# Editing a nanobody against a TfoX/Sxy family protein

The target is a TfoX/Sxy family protein from Pleionea.

Target sequence, possibly a single domain: MTKTSTMAPIESLRNLGPKSAQWLAAIDVYTYDDLQKLGPVTAYRLLQSAGYKVSLSLLYAMYGALEDLVWNQLPQTTKDDLIAALNDQPSPFA

Starting nanobody, numbered sequentially rather than by an antibody scheme: QVQLQESGGGLVQAGGSLRLSCAASGSVTSNAIMGWYRQAPGKQREFVAISTENGTWYAGSVKGRFTISRDNAKNTVYLQMNSLEPEDTAVYYCNVIQGTDVYWGQGTQVTVSA

Backbone model:
């Protein structure tokens, strides 16, 4: 399979759909490129501040959408690094 | 914990400018996300702008008109609002995200008359 287009709409990305697209539009994220530039950890935090009931599953889903990986099959080290970033600890995703 | 105090709101004519300030008290880290949301009567609260240690992000409706800035030494975030339109009328809320904690100010009213 080929790489996901940088202009691909959010709802076309793996792990994400119309609901996620609606939420991400509220923080001005419409495409793969927008999500990549903002980053999944920052997007998670903005959604939380906008009043959405965010979850670790959503965090994993957004990361997986950028890497074309199924959200519940991420390596444990990747999950740990995402959580560390969310907790203000050193992480490659901070 | 963190307490937030907004200031700088008021009444202004369309085309005018205002500068909002939000002073945070308590322990705020340099990597905290500080920003602004707004809520107009009868509408949901909407994202306006954030400042992170890696940069800034704006809602499309305010890009080019609003500028967020941050003074970490004073734990203060600012929102310079230029070319204001009646549609910018709302209560503006300061927001700080630190780890998994989310903090809100009480809001400051901005009213833009035609």
């Amino acid at each position: 399979m080929t790489k996901t287009s940088t202009m691909a709409p959010i709802e076309s990305l793996r792990n994400l759909g119309p609901k996620s697209a609606q939420w991400l539009a509220a923080i001005d994220v419409y495409t793969y490129d927008d999500l990549q530039k903002l980053g999944p950890v920052t997007a998670y935090r903005l959604l939380q501040s906008a009043g959405y009931k965010v979850s670790l599953s959503l965090l994993y889903a957004m990361y997986g959408a950028l890497e074309d990986l199924v959200w519940n099959q991420l390596p444990q080290t990747t999950k740990d690094d995402l959580i560390a970033a969310l907790n203000d600890q050193p992480s490659p995703f901070a | 914990q963190v307490q937030l105090q907004e200031s700088g709101g008021g009444l202004v004519q369309a085309g005018g400018s205002l500068r909002l300030s939000c002073a945070a008290s308590g322990s705020v880290t340099s990597n905290a996300i500080m920003g602004w949301y707004r809520q107009a009567p009868g509408k949901q609260r909407e994202f306006v702008a954030i400042s992170t240690e890696n940069g800034t992000w704006y809602a499309g409706s305010v890009k080019g008109r609003f500028t967020i800035s941050r003074d970490n030494a004073k734990n203060t975030v600012y929102l310079q609002m230029n070319s204001l339109e009646p549609e910018d009328t709302a209560v503006y809320y300061c927001n700080v995200i630190q780890g998994t904690d989310v903090y809100w100010g009480q809001g400051t009213q901005v009213t833009v008359s035609a």

All structures and outcomes here are computed predictions, not measurements.

## The CDR loops and the edges of the interface

The binder's Gln98, in CDR3, only grazes target Asp88. Does Gln98Asn reduce predicted affinity relative to the incumbent, the best design so far, which at this point is the starting nanobody?

Yes, predicted affinity falls, and the edit is dropped. Asn98 has no steady contact, and the binder shifts, gaining contacts with target Lys37 and Phe93 but losing those of its Ile33 with target Arg45 and its Trp57 with target Ile27. The shorter side chain may support the loop less well.

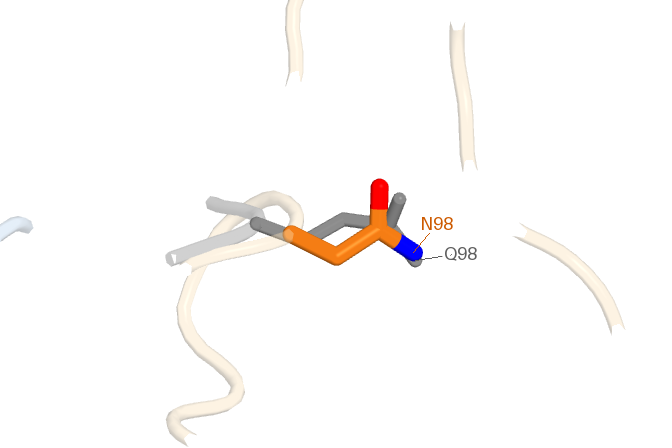
Gln98Asn, with the old binder laid onto the new pose, has the old side chain in gray and the new in orange, while target residues, blue in the close-ups, are too distant to appear. Each close-up shows one of several predicted models, with close polar atoms joined by dashes; a bond that most other predictions lack is treated as absent in the text.

Val28, in the binder's CDR1, has no steady contact with the target. Explain whether the Val28Ile mutant gains or loses predicted affinity compared with the incumbent.

Neither; predicted affinity is about the same, and the incumbent stays. Ile28 also lacks a steady contact, which may be why an extra methylene matters little. The pose does shift, trading some contacts for others with target Gln89, Pro92 and Phe93.

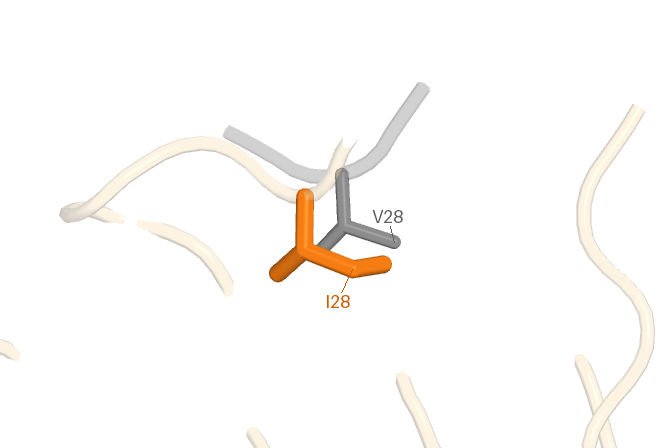
Val28Ile is shown with the old binder laid onto the new pose and no target residue in range.

The binder's Asn54, in CDR2, brushes target Ala94. How would predicted binding shift if the binder took on Asn54His?

It would likely weaken sharply, so Asn54 stays. His54 makes no steady contact. Losing so faint a touch does not explain so large a drop.

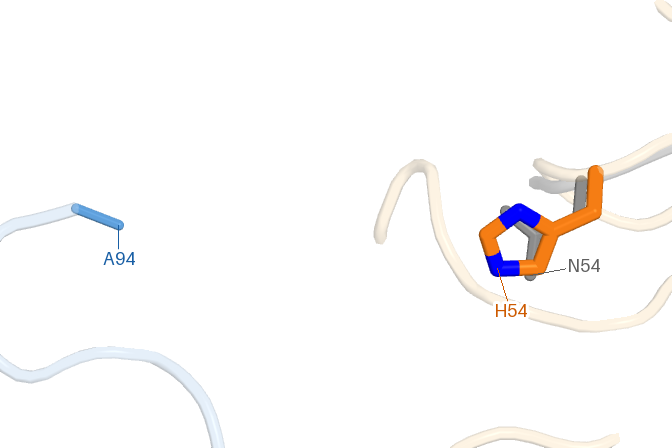
Asn54His is shown with target Ala94.

Ile50, also in CDR2, rests against Leu46 on a target helix. Could Ile50Leu cost the binder some of its modelled grip?

Yes, the modelled grip loosens, and the edit is set aside. Leu50 still meets target Leu46, but the pose moves and binder Tyr37 leaves target Ser49 and Ala50. The two side chains are equally large and similarly hydrophobic, so the position of the branch probably matters to the fit.

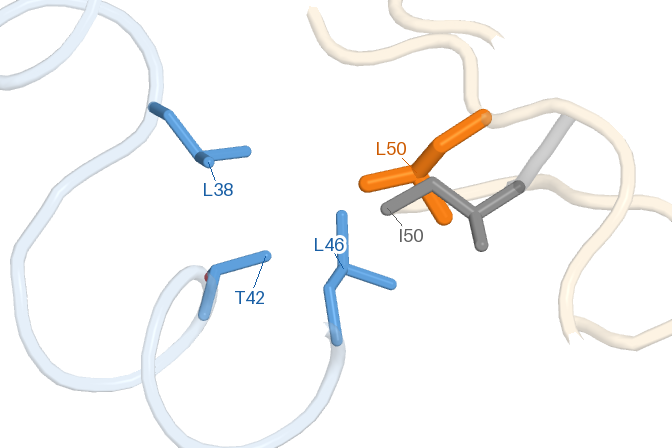
Ile50Leu is shown with target Leu38, Thr42 and Leu46.

The binder's Gly99, in CDR3, hydrogen-bonds through its backbone to target Arg45 and Asp88. What's the likely effect of Gly99Thr?

Likely a large loss in binding, so the incumbent stands. The mutant has no reliably predicted pose, leaving its contacts unknown. Glycine allows close approach and unusual backbone angles, and a side chain may interfere with either.

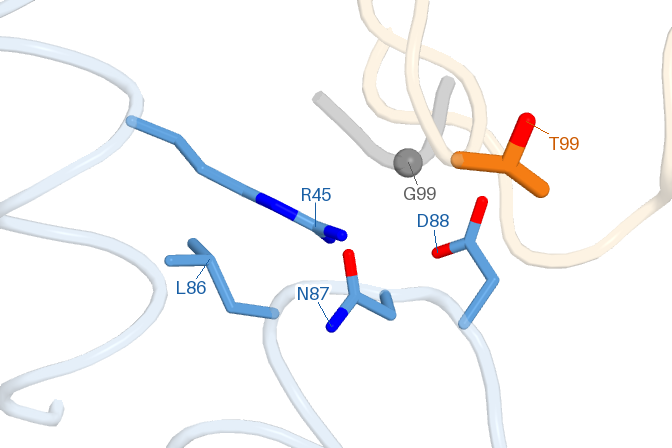
Gly99Thr, laid onto the earlier design's pose, is shown with target Arg45, Leu86, Asn87 and Asp88.

Asn31, in the binder's CDR1, makes only glancing contact with target Asp88. Does Asn31Ile reduce predicted affinity?

Yes, it reduces it greatly, and the edit is discarded. Ile31 finds no steady partner. A hydrophobic side chain is plausibly a poor neighbor for a carboxylate, though the contacts alone do not account for the size of the loss.

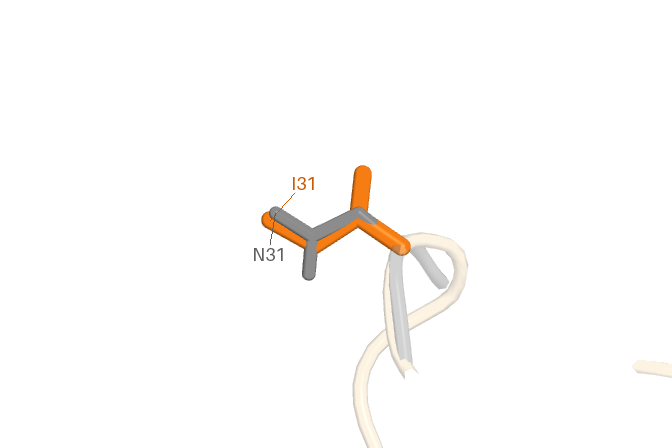
Asn31Ile is shown with the old binder laid onto the new pose and no target residue near enough to draw.

The binder's Trp57, in CDR2, hydrogen-bonds to the backbone of target Ile27 and lies against target Asp34 and Leu38. Explain whether the Trp57Phe mutant gains or loses predicted affinity.

It loses predicted affinity, so tryptophan remains. In a shifted pose, Phe57 touches target Asp28, Val29, Lys37 and Leu38, but it has no ring NH to donate a hydrogen bond. That bond probably helps hold the binder in register.

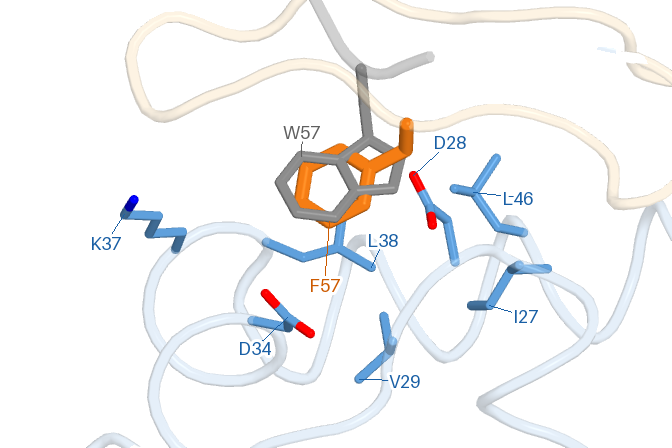
Trp57Phe is shown with target Ile27, Asp28, Val29, Asp34, Lys37, Leu38 and Leu46.

The incumbent still has Asn31 just within reach of target Asp88. How would predicted binding shift with Asn31Lys?

It would probably strengthen, and this mutant becomes the incumbent. Lys31 settles against target Asp88. A long, positive side chain plausibly suits this acidic neighbor where isoleucine does not, although no salt bridge is modelled.

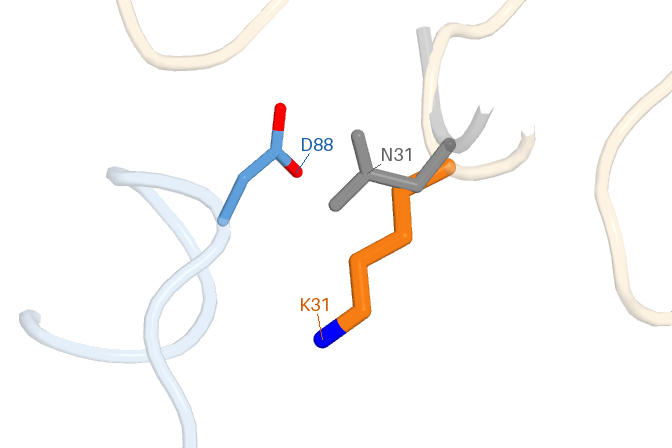
Asn31Lys is shown with target Asp88.

## Around the target's Arg45 helix and Asp88 loop

The binder's Asn95, at the base of CDR3, hydrogen-bonds to target Ser49. Could Asn95Gln cost the binder some of its modelled grip?

Yes, the modelled grip loosens greatly, and Asn95 is retained. Gln95 still bonds to target Ser49, but binder Tyr37 loses its hydrogen bond to the backbone of target Leu46. The longer side chain may upset the spacing against this helix.

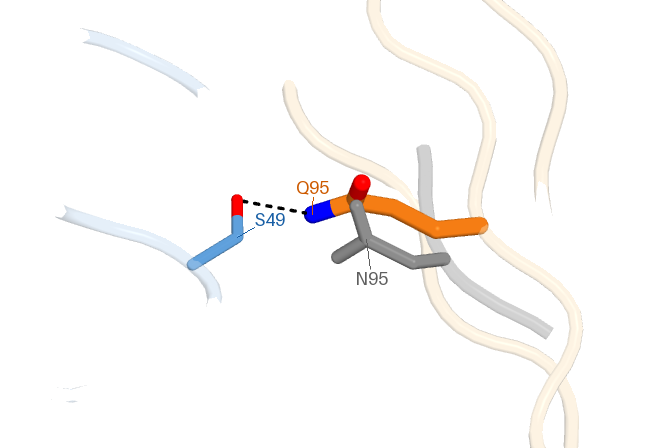
Asn95Gln is shown with target Ser49.

Binder Gly99 offers its backbone to target Arg45 and Asp88 for hydrogen bonding. What's the likely effect of Gly99Leu?

Likely a steep loss in binding, so glycine stays. Leu99 leans on target Asp88, but both backbone bonds are gone. As with threonine, the added bulk probably keeps the loop from seating properly.

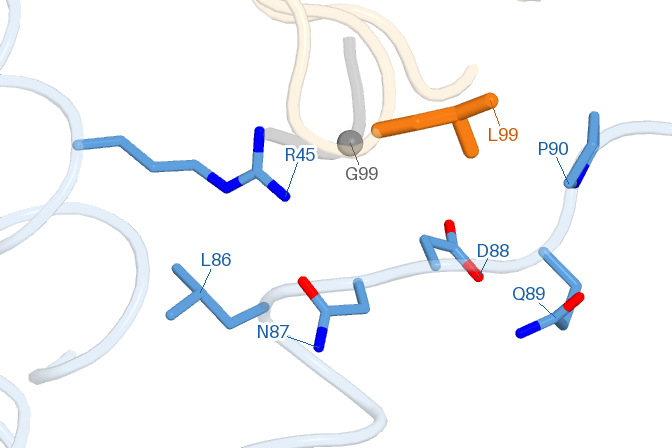
Gly99Leu is shown with target Arg45 and the stretch from Leu86 to Pro90.

The binder's Gln98 sits at the fringe of target Asp88. Does Gln98Glu reduce predicted affinity?

Yes, by a wide margin, and the incumbent is unchanged. Glu98 has no steady contact, and the binder slides toward target Pro92 and Phe93, losing contacts made by its Lys31, Ile33 and Tyr37. Repulsion from target Asp88 is a plausible cause. Taken with the asparagine mutant, this suggests that glutamine's length and neutrality both matter.

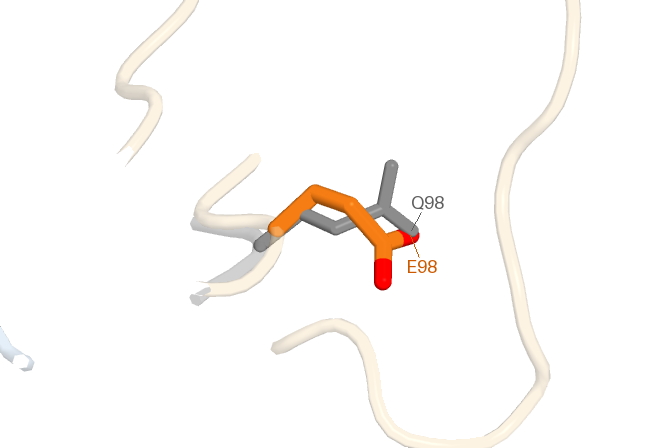
Gln98Glu is shown with the old binder laid onto the new pose and no target residue close by.

Ile33, in the binder's CDR1, lies against target Arg45. Explain whether the Ile33Pro mutant gains or loses predicted affinity.

It loses a great deal of predicted affinity and is not kept. No trustworthy pose emerges. Proline removes a backbone NH and restricts the chain, so it may distort the binder's own structure here.

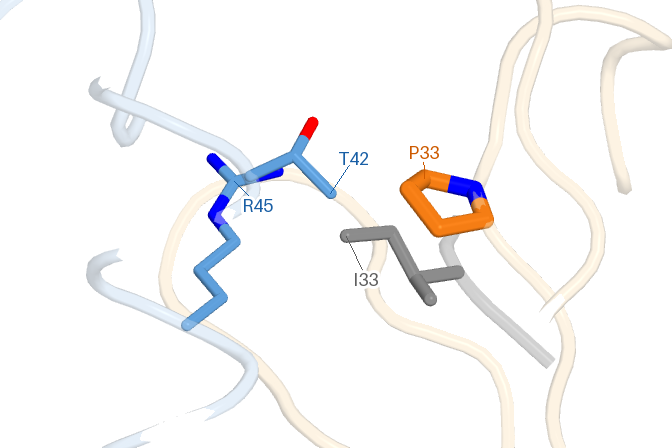
Ile33Pro is shown with target Thr42 and Arg45.

The binder's Val102, in CDR3, skims target Gln48 and Ser49. How would predicted binding shift with Val102Ile?

It would probably strengthen, and the edit joins Asn31Lys in a new incumbent. Ile102 makes firm contact with target Gln48, although binder Lys31 no longer rests on target Asp88. The extra carbon seems to close a small gap beside the helix.

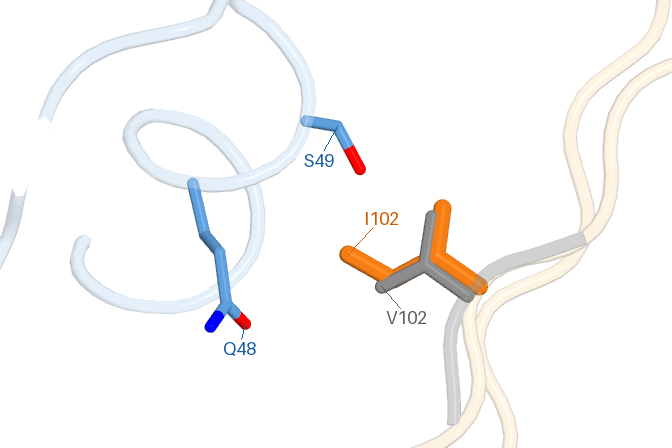
Val102Ile is shown with target Gln48 and Ser49.

## CDR2 beside target Asp28

The binder's Tyr58 has only a light touch on target Asp28. Could Tyr58Asp cost the binder some of its modelled grip?

Yes, the modelled grip loosens, so Tyr58 stays. Asp58 touches the same residue just as lightly, and the contacts therefore explain little. Placing a negative charge near another carboxylate may be unfavorable.

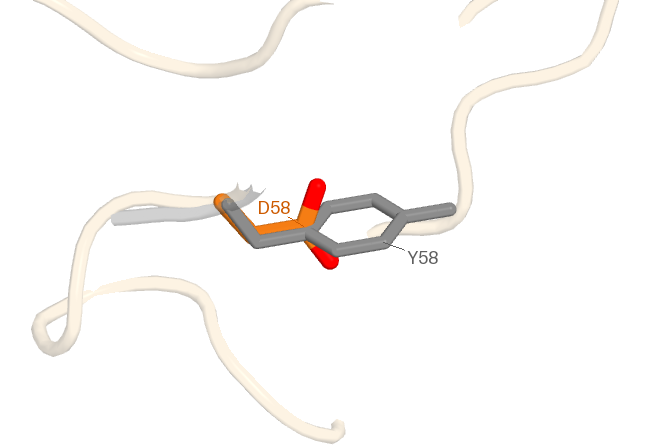
Tyr58Asp is shown with no target residue near enough to draw.

## CDR3 along the helix from Arg45 to Ser49

The binder's Thr100 brushes target Leu86 and Asn87. What's the likely effect of Thr100Gly?

Likely a gain in binding, and the edit is carried forward with Asn31Lys/Val102Ile. The backbone of Gly100 takes over the hydrogen bond to target Arg45 from Gly99. The binder's own Arg45 now bonds to the backbone of target Ser49, and its Trp57 reaches target Lys37, while its Ile33 loses its packing and its Tyr37 a hydrogen bond. A second glycine probably lets the loop settle into a better fit.

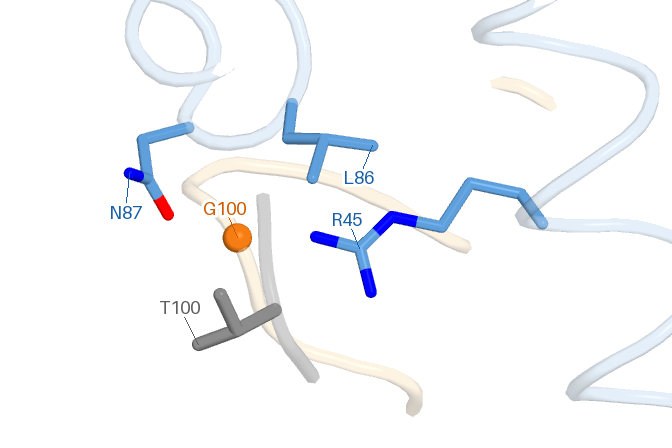
Thr100Gly is shown with target Arg45, Leu86 and Asn87.

In this incumbent, binder Ile102 rests on target Gln48. Does Ile102Phe reduce predicted affinity?

Yes, it reduces it sharply, and isoleucine stays. Phe102 contacts both Gln48 and Ser49 of the target, but hydrogen bonds are lost from binder Gly100 to target Arg45 and from binder Gln44 to the backbone of target Ala50. The ring is probably too bulky to fit without displacing its neighbors.

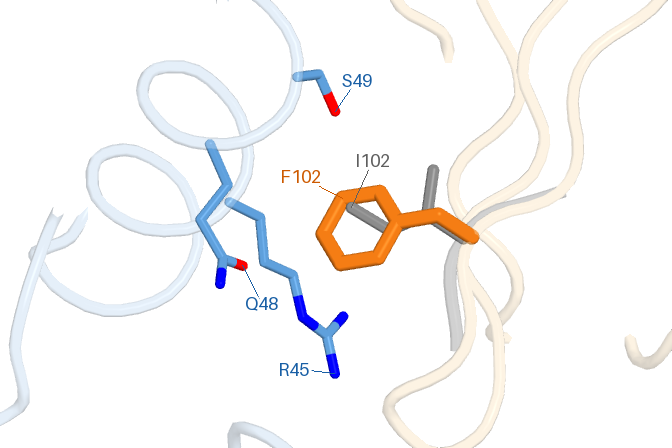
Ile102Phe is shown with target Arg45, Gln48 and Ser49.

Binder Gly99 now makes its backbone hydrogen bond to target Asp88 alone. Explain whether the Gly99Ile mutant gains or loses predicted affinity.

It loses much predicted affinity, so the incumbent holds. Ile99 preserves that bond and adds packing against Asp88, yet binder Gly100 and Gln44 lose their hydrogen bonds to the target. Together with threonine and leucine, this suggests that a sizeable side chain here disturbs the loop's fit against target Arg45.

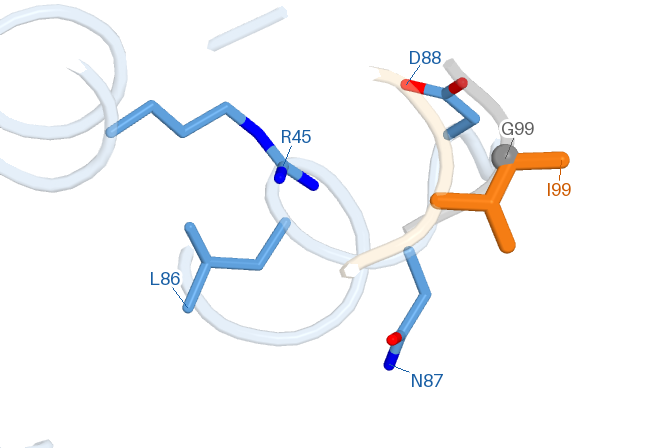
Gly99Ile is shown with target Arg45, Leu86, Asn87 and Asp88.

The binder's Ile102 presents a nonpolar surface to target Gln48. How would predicted binding shift with Ile102Asp?

It would likely weaken greatly, and the edit is dropped. Asp102 gives up the Gln48 contact and hydrogen-bonds to target Ser49, while binder Asn95 loses its own bond to that serine. The mutant seems to sacrifice useful packing merely to exchange one hydrogen bond for another.

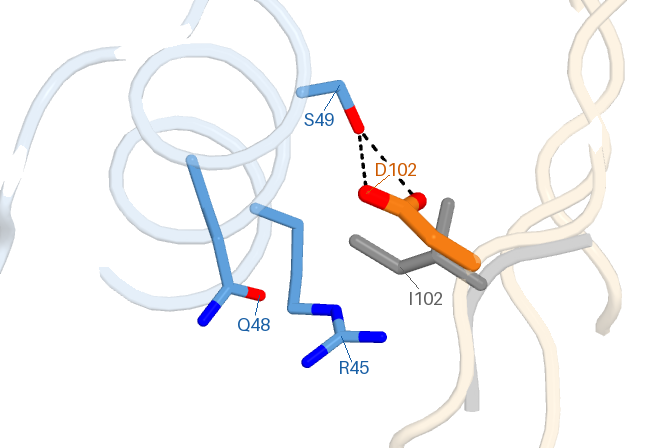
Ile102Asp is shown with target Arg45, Gln48 and Ser49.

With binder Ile102 still against target Gln48, could Ile102Asn cost the binder some of its modelled grip?

Yes, the modelled grip loosens severely, and Ile102 is kept. Asn102 also bonds to target Ser49, but the hydrogen bonds from binder Arg45 to target Ser49 and from binder Gly100 to target Arg45 disappear. Since a neutral amide also fares badly, lost nonpolar packing is a likelier shared cause than charge.

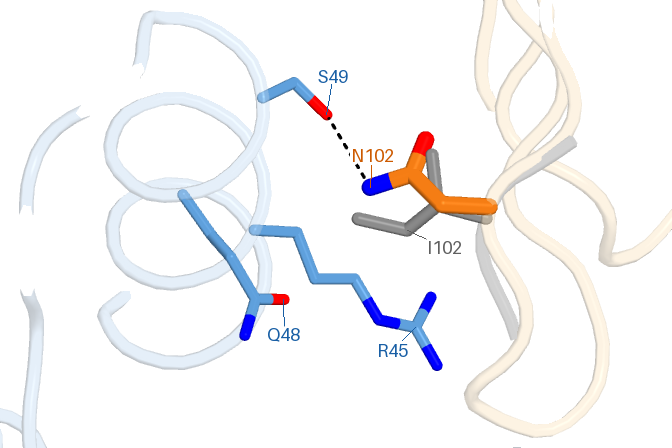
Ile102Asn is shown with target Arg45, Gln48 and Ser49.

## What this target wants from a binder

The best design overall is Asn31Lys/Thr100Gly/Val102Ile, which has a confidently modelled interface and is predicted to bind far better than the starting nanobody.

Its sequence: QVQLQESGGGLVQAGGSLRLSCAASGSVTSKAIMGWYRQAPGKQREFVAISTENGTWYAGSVKGRFTISRDNAKNTVYLQMNSLEPEDTAVYYCNVIQGGDIYWGQGTQVTVSA

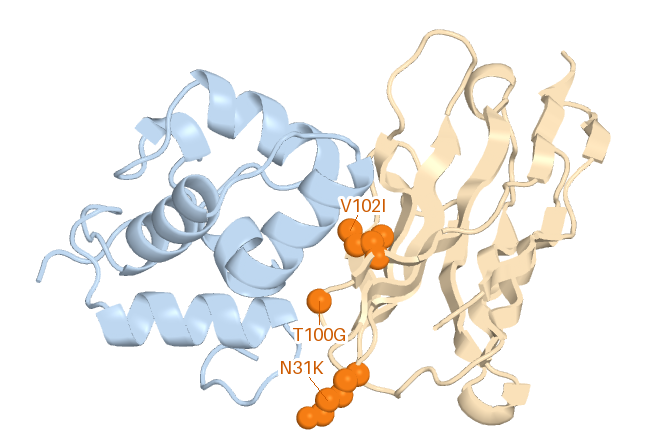
The whole final complex is shown with the target in pale blue, the binder in pale orange and the side chains that differ from the start as orange spheres.

The predictions favor a close fit along the target helix from Arg45 to Ala50. On the binder, that means a branched aliphatic Ile50 against target Leu46, a short amide at Asn95 for target Ser49, and a medium-sized nonpolar Ile102 against target Gln48. Glycines at binder positions 99 and 100 bond through their backbones to target Asp88 and Arg45, respectively. Near the acidic Asp88, the predictions prefer a neutral Gln98 and a positive Lys31, although the lysine's direct contact does not persist.

On the neighboring patch, they favor Trp57, which both bonds to the backbone of target Ile27 and covers target Asp34, Lys37 and Leu38.

Other binder residues contribute modelled contacts but are untested by edits. Tyr37, Phe47, Ile97 and Trp104 supply aromatic or aliphatic packing along the helix, and Gln44 and Arg45 bond to its backbone. Target Asp28 forms a backbone hydrogen bond with binder Gly60 and a salt bridge with binder Lys63.

The predictions disfavor bulk at binder position 99, aromatic or small polar residues at 102, and acidic residues at 58 and 98, near the target's aspartates. They also disfavor isoleucine at 31, proline at 33 and histidine at 54. Even conservative swaps at 50, 57, 95 and 98 lower predicted affinity, and a new contact is no assurance of a gain when it comes at the expense of the hydrogen bonds around it.